The target is an HPt domain-containing protein from Pirellulaceae.

Target sequence: MDSGSGVQDNELFDELIIEFVDSLEGYLQRMDDFVASKDLDALGREAHKLKGCSGTLGFQKIRLRSELLEHQVRAAFWEEIEPSVAGLWEEIRAVNIDHIRERFLLSKSSGSAS

Starting minibinder: PISIAALRAFLGPDAIEIFIEIMIRLIMRLGRELRRSKDPEERRRLRRRLDRLIRQLPEFIDFYLN

The two are predicted to dock like this:
């Protein structure tokens, strides 16, 4: 029996979104570390990965800022890199985590009596 | 909403590492919720979610490693 799971897919996707948002601080802290150690290769790889994942999951502003950072790293524009990482910090803090958590809690509550 | 299997088709090799990380974090969180749950319907729902993630994860890892 491999049919009839459409509602559960919606809840699972919402949970993946929550996990992605919850992981963003860790990814940005790692980027801060690479800025401090001047590791352009590592920073560029993190920016590239964040661009791909955020774009796929529908976080367009994060994707665009990650793409900008990746470009700046490739060009070794050091004076622009630190402000760009700070811009990513601003964007992930601006993500409406309360709205996302509310969707998660409502999804969890609709599956059981509360 | 897109199925987890369909997400692999869109991610490509460069983005997939982060996605594997969030899948693992979700698996661990759902596992903790299952251990704490006393409601049989909730436990069945959590188990189905866990089984789906666990079944999908090796394919994502294989794609990442190849």
């Amino acid at each position: 029996m491999d049919s009839g799971s459409g509602v559960q897919d919606n809840e699972l996707f919402d949970e993946l979104i929550i996990e992605f948002v919850d992981s963003l601080e860790g990814y940005l802290q790692r980027m801060d570390d690479f800025v401090a150690s001047k590791d352009l290769d590592a920073l560029g790889r993190e920016a590239h990965k964040l661009k791909g994942c955020s774009g796929t999951l529908g976080f367009q502003k994060i994707r665009l800022r990650s793409e900008l950072l990746e470009h700046q790293v490739r060009a070794a524009f050091w004076e622009e890199i630190e402000p760009s990482v700070a811009g990513l910090w601003e964007e992930i803090r601006a993500v409406n985590i309360d709205h996302i958590r509310e969707r998660f809690l409502l999804s969890k509550s609709s599956g059981s009596a509360s | 909403p897109i199925s987890i299997a369909a997400l692999r088709a869109f991610l490509g090799p460069d983005a997939i590492e982060i996605f594997i990380e969030i899948m693992i974090r979700l698996i661990m969180r759902l596992g903790r919720e299952l251990r704490r749950s006393k409601d049989p319907e909730e436990r069945r729902r959590l188990r189905r979610r866990l089984d789906r993630l666990i079944r999908q994860l090796p394919e994502f890892i294989d794609f990442y490693l190849n």

Every structure and effect described here came from a prediction model, and binding was never measured.

## Variant 1: L30->K + E41->L

In the starting binder, the first parent, L30 on helix 2 only grazed target E15, and E41 on helix 3 had no steady partner. Predicted binding was unchanged. K30 formed a salt bridge with target E15 and binder R29 gained one with target D22, but binder R49 lost its bridge to E15, so the gains may have been offset. Neither swap was kept.

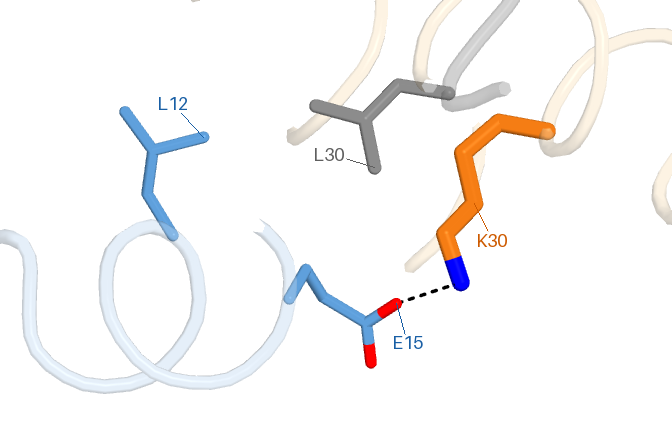
L30->K beside target L12 and E15, with the old side chain gray, the new one orange and target residues blue. In every panel, a dashed line is a polar contact in that particular model; a bond that most other predictions lack is treated as absent in the text.

## Variant 2: R29->A + R52->K

Binder R29, on helix 2, formed a salt bridge with target E19, while R52, on helix 3, hydrogen-bonded to target Q8 and rested against L12. Predicted binding was sharply reduced, with no reliable placement of the binder. Alanine cannot pair with a glutamate, which may explain the loss, though the lysine could have contributed.

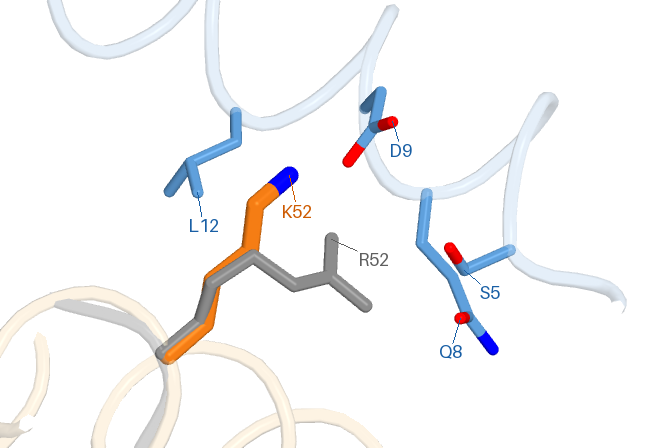
R52->K, overlaid on the parent's pose, near target S5, Q8, D9 and L12.

## Variant 3: D39->F + R45->Y

The binder's loop residue D39 had no lasting target contact, and R45 on helix 3 just brushed target S112. The pair was predicted to be deleterious, and the docking became uncertain. Such sparse contacts do not explain the result.

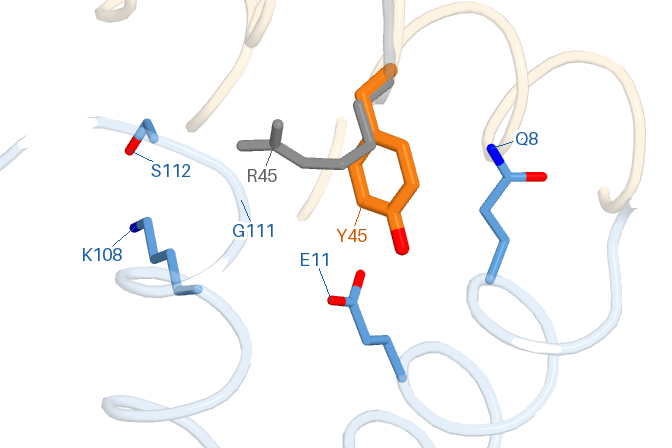
R45->Y, overlaid on the parent's pose, with target Q8, E11, K108, G111 and S112.

## Variant 4: F19->H + E33->F

On binder helix 2, F19 lay against target L16, whereas E33 had no regular partner. These swaps greatly reduced predicted binding and left no dependable model of the complex. A polar histidine plausibly suited this hydrophobic patch poorly, although its effect was not separated from that of F33.

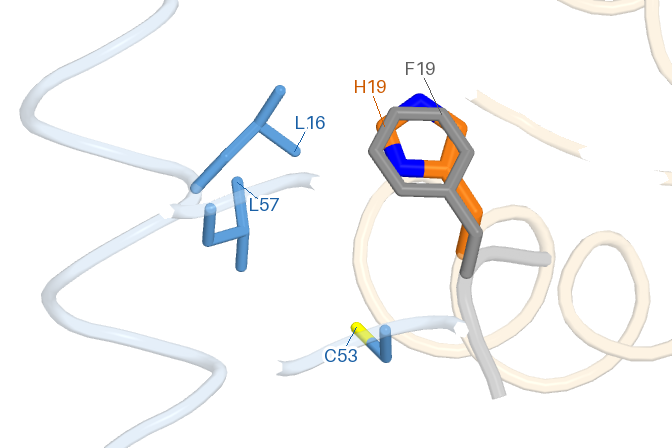
F19->H with target L16, C53 and L57.

## Variant 5: L26->Q + E41->Q

Binder L26, in the middle of helix 2, nestled against target E15, L16 and E19; E41 had no stable contact. The combination was predicted to be strongly deleterious, with no convincing binding mode. Position 26 is the likelier cause, since an amide there would replace a hydrophobic surface facing target L16.

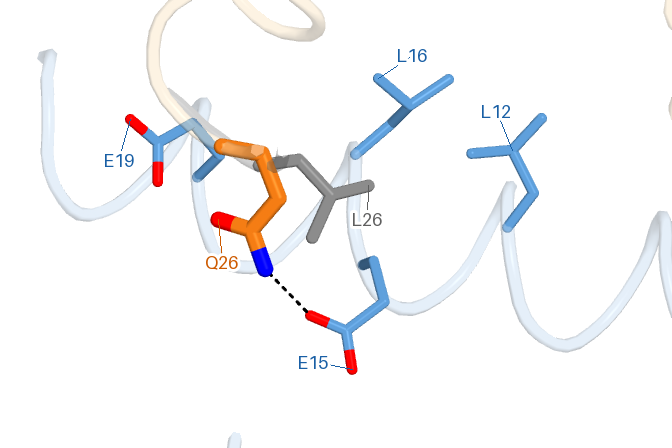
L26->Q among target L12, E15, L16 and E19.

## Variant 6: I2->P + I18->M

Near the binder's N-terminus, I2 lightly touched target F13. On helix 2, I18 sat among target F20, Y27, K49 and C53. Predicted binding improved, and this variant became the parent.

M18 kept target F20, Y27 and C53 and exchanged K49 for L50, suggesting that its longer, unbranched chain reached further into the hydrophobic pocket. Binder P1 and P2 both settled against target F13, while binder E21 lost a hydrogen bond to target Y27. Either swap could have supplied the gain.

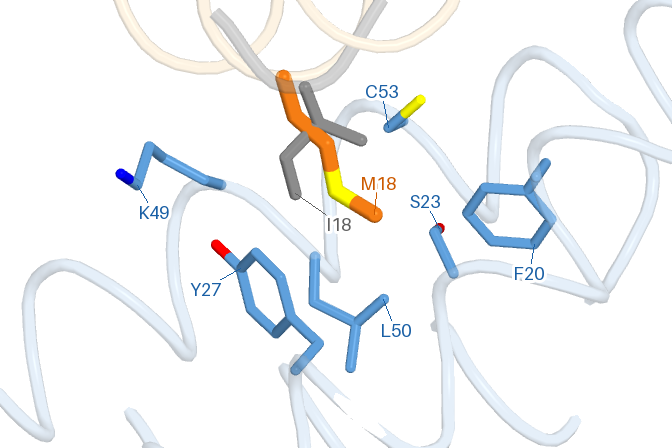
I18->M with target F20, S23, Y27, K49, L50 and C53.

## Variant 7: R29->Q

In the new parent, R29 made salt bridges with target E15 and E19. Replacing it caused a large reduction in predicted binding. Q29 found no steady partner, and binder F19 slipped off target L16. Glutamine is polar but shorter and uncharged, so this single swap suggests that the acidic patch needed arginine's charge, its reach, or both.

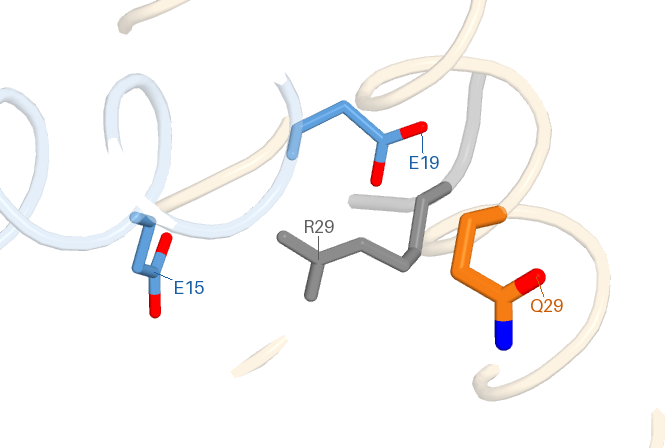
R29->Q opposite target E15 and E19.

## Variant 8: M18->Q + F19->T

Binder M18 occupied the pocket formed by target F20, Y27, L50 and C53, and its neighbor F19 contacted target L16 and C53. Together the swaps were predicted to be highly deleterious, and the binder's position could no longer be trusted. Both put polar groups against a largely nonpolar surface, which probably could not repay the cost of stripping away their water.

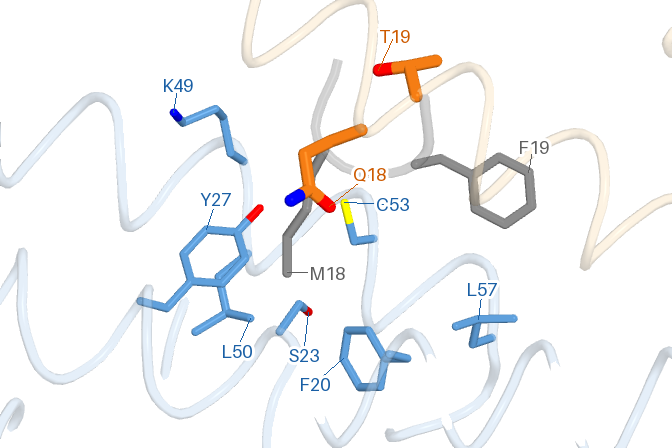
M18->Q + F19->T with target F20, S23, Y27, K49, L50, C53 and L57.

## Variant 9: L7->M + L26->M

L7, on binder helix 1, touched target F13 and T56, while L26 still met target E15, L16 and E19. Predicted binding was reduced. Both methionines retained those partners, but binder I4 lost contact with target L16. Hydrophobicity alone was apparently not enough: leucine's branched, less flexible shape may have fitted better at one or both sites.

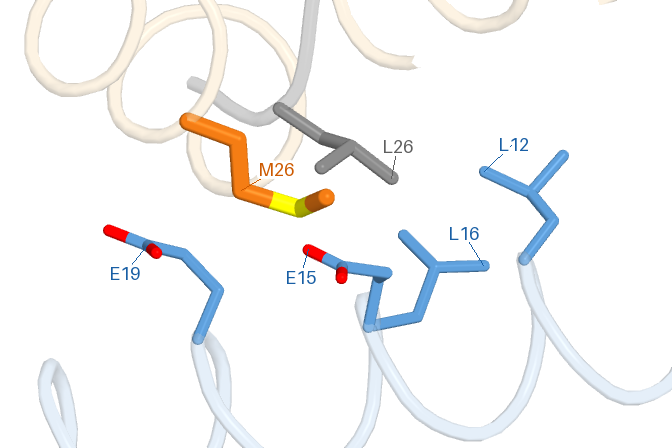
L26->M with target L12, E15, L16 and E19.

## Variant 10: L11->F + D14->N

Binder L11, on helix 1, leaned on target T56, and D14, in the following loop, lay against target H48. Predicted binding fell steeply, and no reliable arrangement emerged. The ring may have been too bulky beside T56, or the aspartate's charge may have mattered near H48.

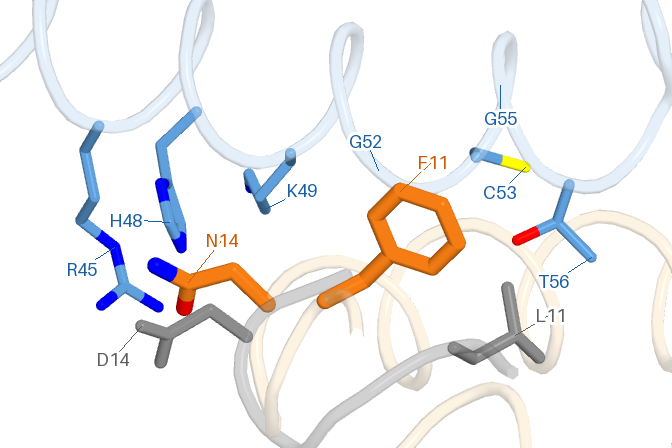
L11->F + D14->N, overlaid on the parent's pose, with target R45, H48, K49, G52, C53, G55 and T56.

## Variant 11: I4->F

On binder helix 1, I4 contacted target L12 and L16. This swap was predicted to be beneficial and was carried forward. F4 touched the same leucines, while binder L11 and A15 gained contact with target C53, and binder F19 with target L57. The broader ring seems to have covered the leucines better and helped seat the rest of the binder.

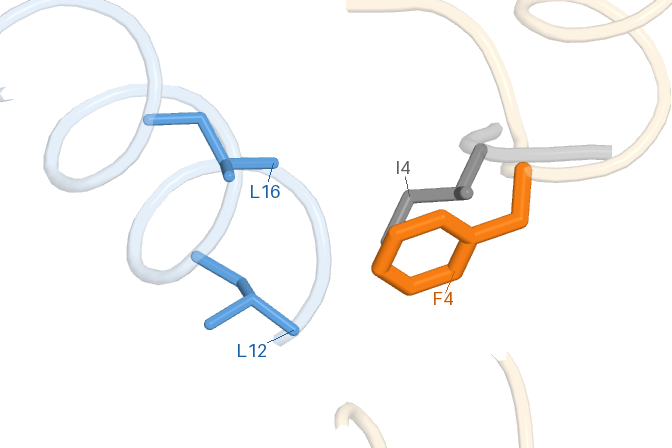
I4->F against target L12 and L16.

## Variant 12: E21->D

Binder E21, on helix 2, now made only glancing contact with target R30. Shortening it was predicted to be neutral, so the parent stayed. D21 hydrogen-bonded to target Y27, while binder A15 lost contact with target C53. That bond had also disappeared in the improved variant 6, so it probably contributed little.

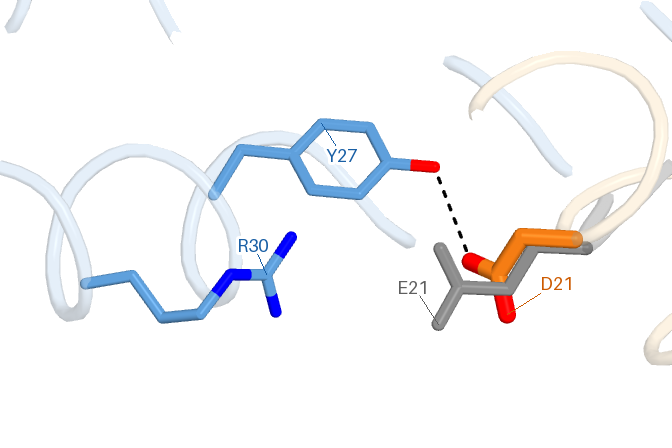
E21->D near target Y27 and R30.

## Variant 13: D39->S + E41->R

Binder D39 remained without a steady partner, and E41 scarcely reached target S112. Predicted binding stayed essentially unchanged, and the swaps were not kept. Neither new residue engaged the target, which likely explains why even a charge reversal was tolerated.

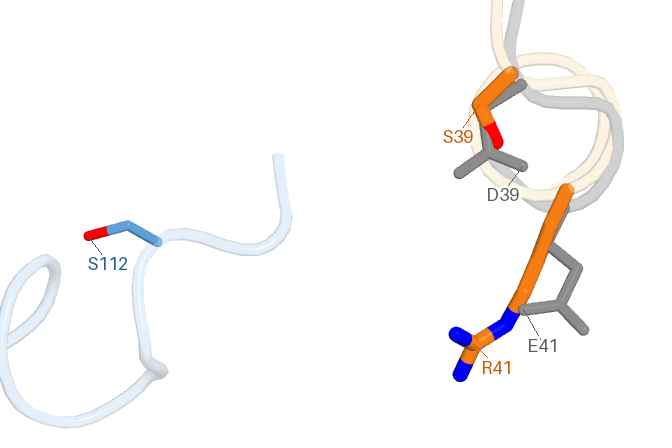
D39->S + E41->R with target S112.

## Variant 14: F4->Y + R29->V

Binder F4 covered target L12 and L16, and R29 was paired with target E19. The result was a major reduction in predicted binding. Y4 kept both leucines and added target D9, but V29 had no steady contact. Binder R49 also lost its salt bridge to target E11, and binder A15 left target C53. Given variant 7, losing the arginine could account for the drop, leaving tyrosine's own effect unknown.

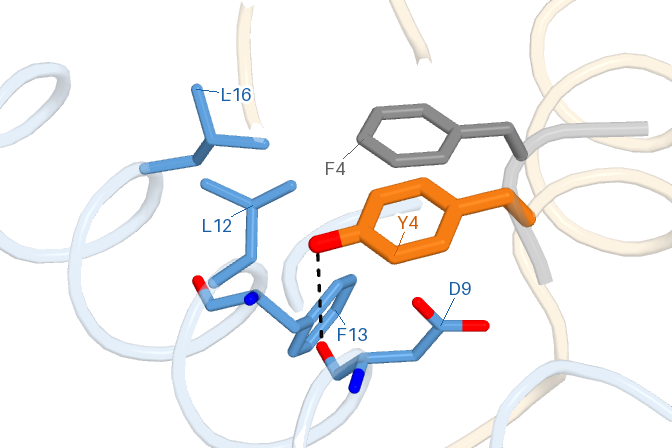
F4->Y with target D9, L12, F13 and L16.

## Variant 15: E17->N + E42->D

E17, on binder helix 2, lay along target K49 and formed a salt bridge with it; E42, on helix 3, only skimmed target K108. The pair was predicted to be deleterious. N17 hardly reached K49, D42 had no steady partner, and binder A15 and R49 lost packing against target C53 and E11, respectively. The broken salt bridge is the most plausible cause.

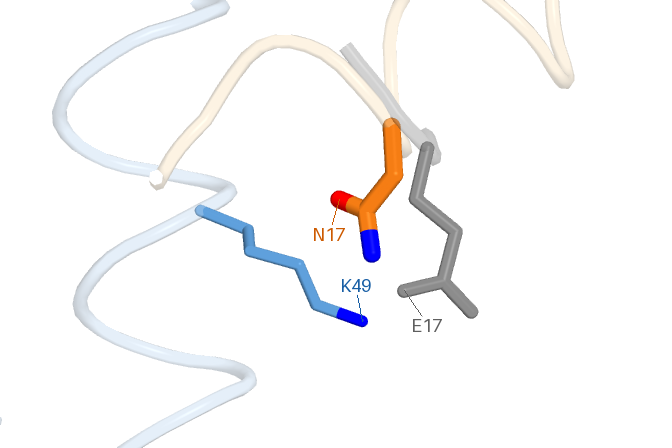
E17->N beside target K49.

## Variant 16: F19->M + L30->F

Binder F19 contacted target L16, C53 and L57, while L30 remained at the edge of target E15. Predicted binding was improved, and both swaps entered the parent.

M19 kept only target L57, but F30 spread across target L12 and E15. Binder F4 gained target F13 and binder R29 bridged to target E15 again, while binder P1, P2 and A15 lost contact with target N10, F13 and C53, respectively. The new ring may have extended the hydrophobic cover over L12, or the flexible methionine may have let the helices settle.

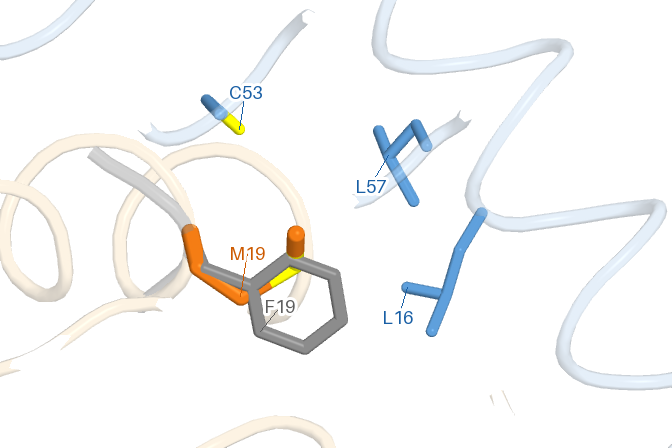
F19->M with target L16, C53 and L57.

## Variant 17: A15->E + E41->R

At the start of binder helix 2, A15 sat against target G52; E41 had no consistent partner. This pairing reduced predicted binding. E15 of the binder touched target H48 and G52, while binder D14 lost H48. Binder L7, L11 and M19 gained contact with target F13, G52 and C53, respectively, to no net benefit. Because E41->R had been tolerated in variant 13, the likelier problem was a long acidic side chain crowding the close approach to G52.

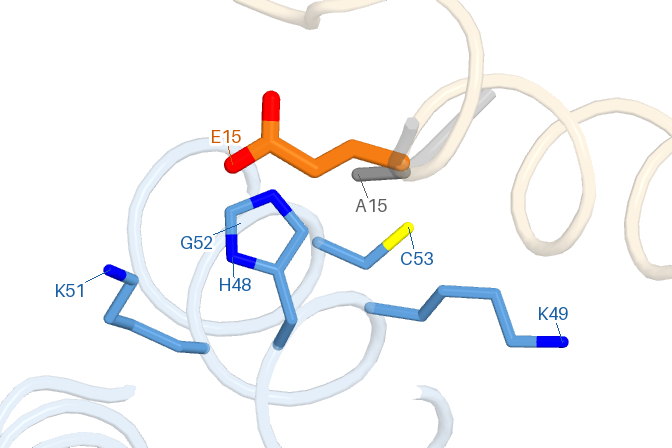
A15->E with target H48, K49, K51, G52 and C53.

## The resulting design

Variant 16 was the best overall, carrying I2->P + I4->F + I18->M + F19->M + L30->F. Its interface was modelled with confidence, and its predicted binding was greatly improved over the start.

Final sequence: PPSFAALRAFLGPDAIEMMIEIMIRLIMRFGRELRRSKDPEERRRLRRRLDRLIRQLPEFIDFYLN

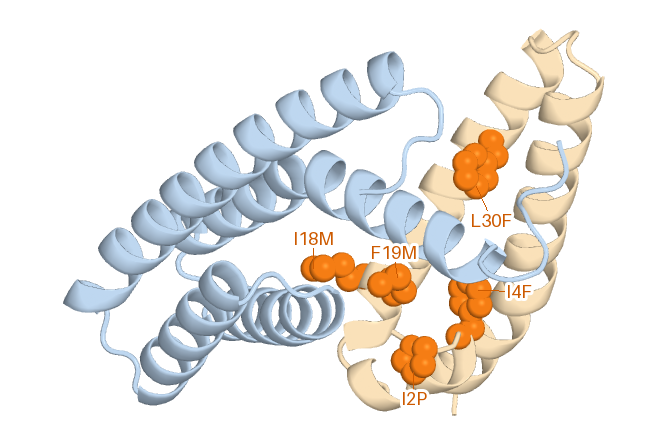
The whole final complex, with the target pale blue, the binder pale orange and side chains that differ from the start as orange spheres.

## What this target wants

The predictions favor a hydrophobic center flanked by complementary charges. Binder position 4 favors phenylalanine over isoleucine against target L12, F13 and L16. Methionine at 18 suits the pocket around target Y27, L50 and C53, methionine at 19 meets target L57, and phenylalanine at 30 covers target L12, though each arrived alongside another swap. Leucines at binder positions 7, 11 and 26 are best retained.

The clearest charge preference is arginine at binder position 29, facing target E15 and E19. In the final model, binder R25, R49 and R52 also paired with acids on that target helix. On the other flank, the predictions favor binder E17 against target K49, D14 beside target H48, and a small residue at 15 against target G52.

They argue against removing those charges, placing polar side chains at binder positions 18, 19 or 26, or adding bulk at 11 or 15, although most of that evidence came from paired swaps. Binder positions 21 and 41 appear tolerant, and an extra contact did not by itself improve predicted binding.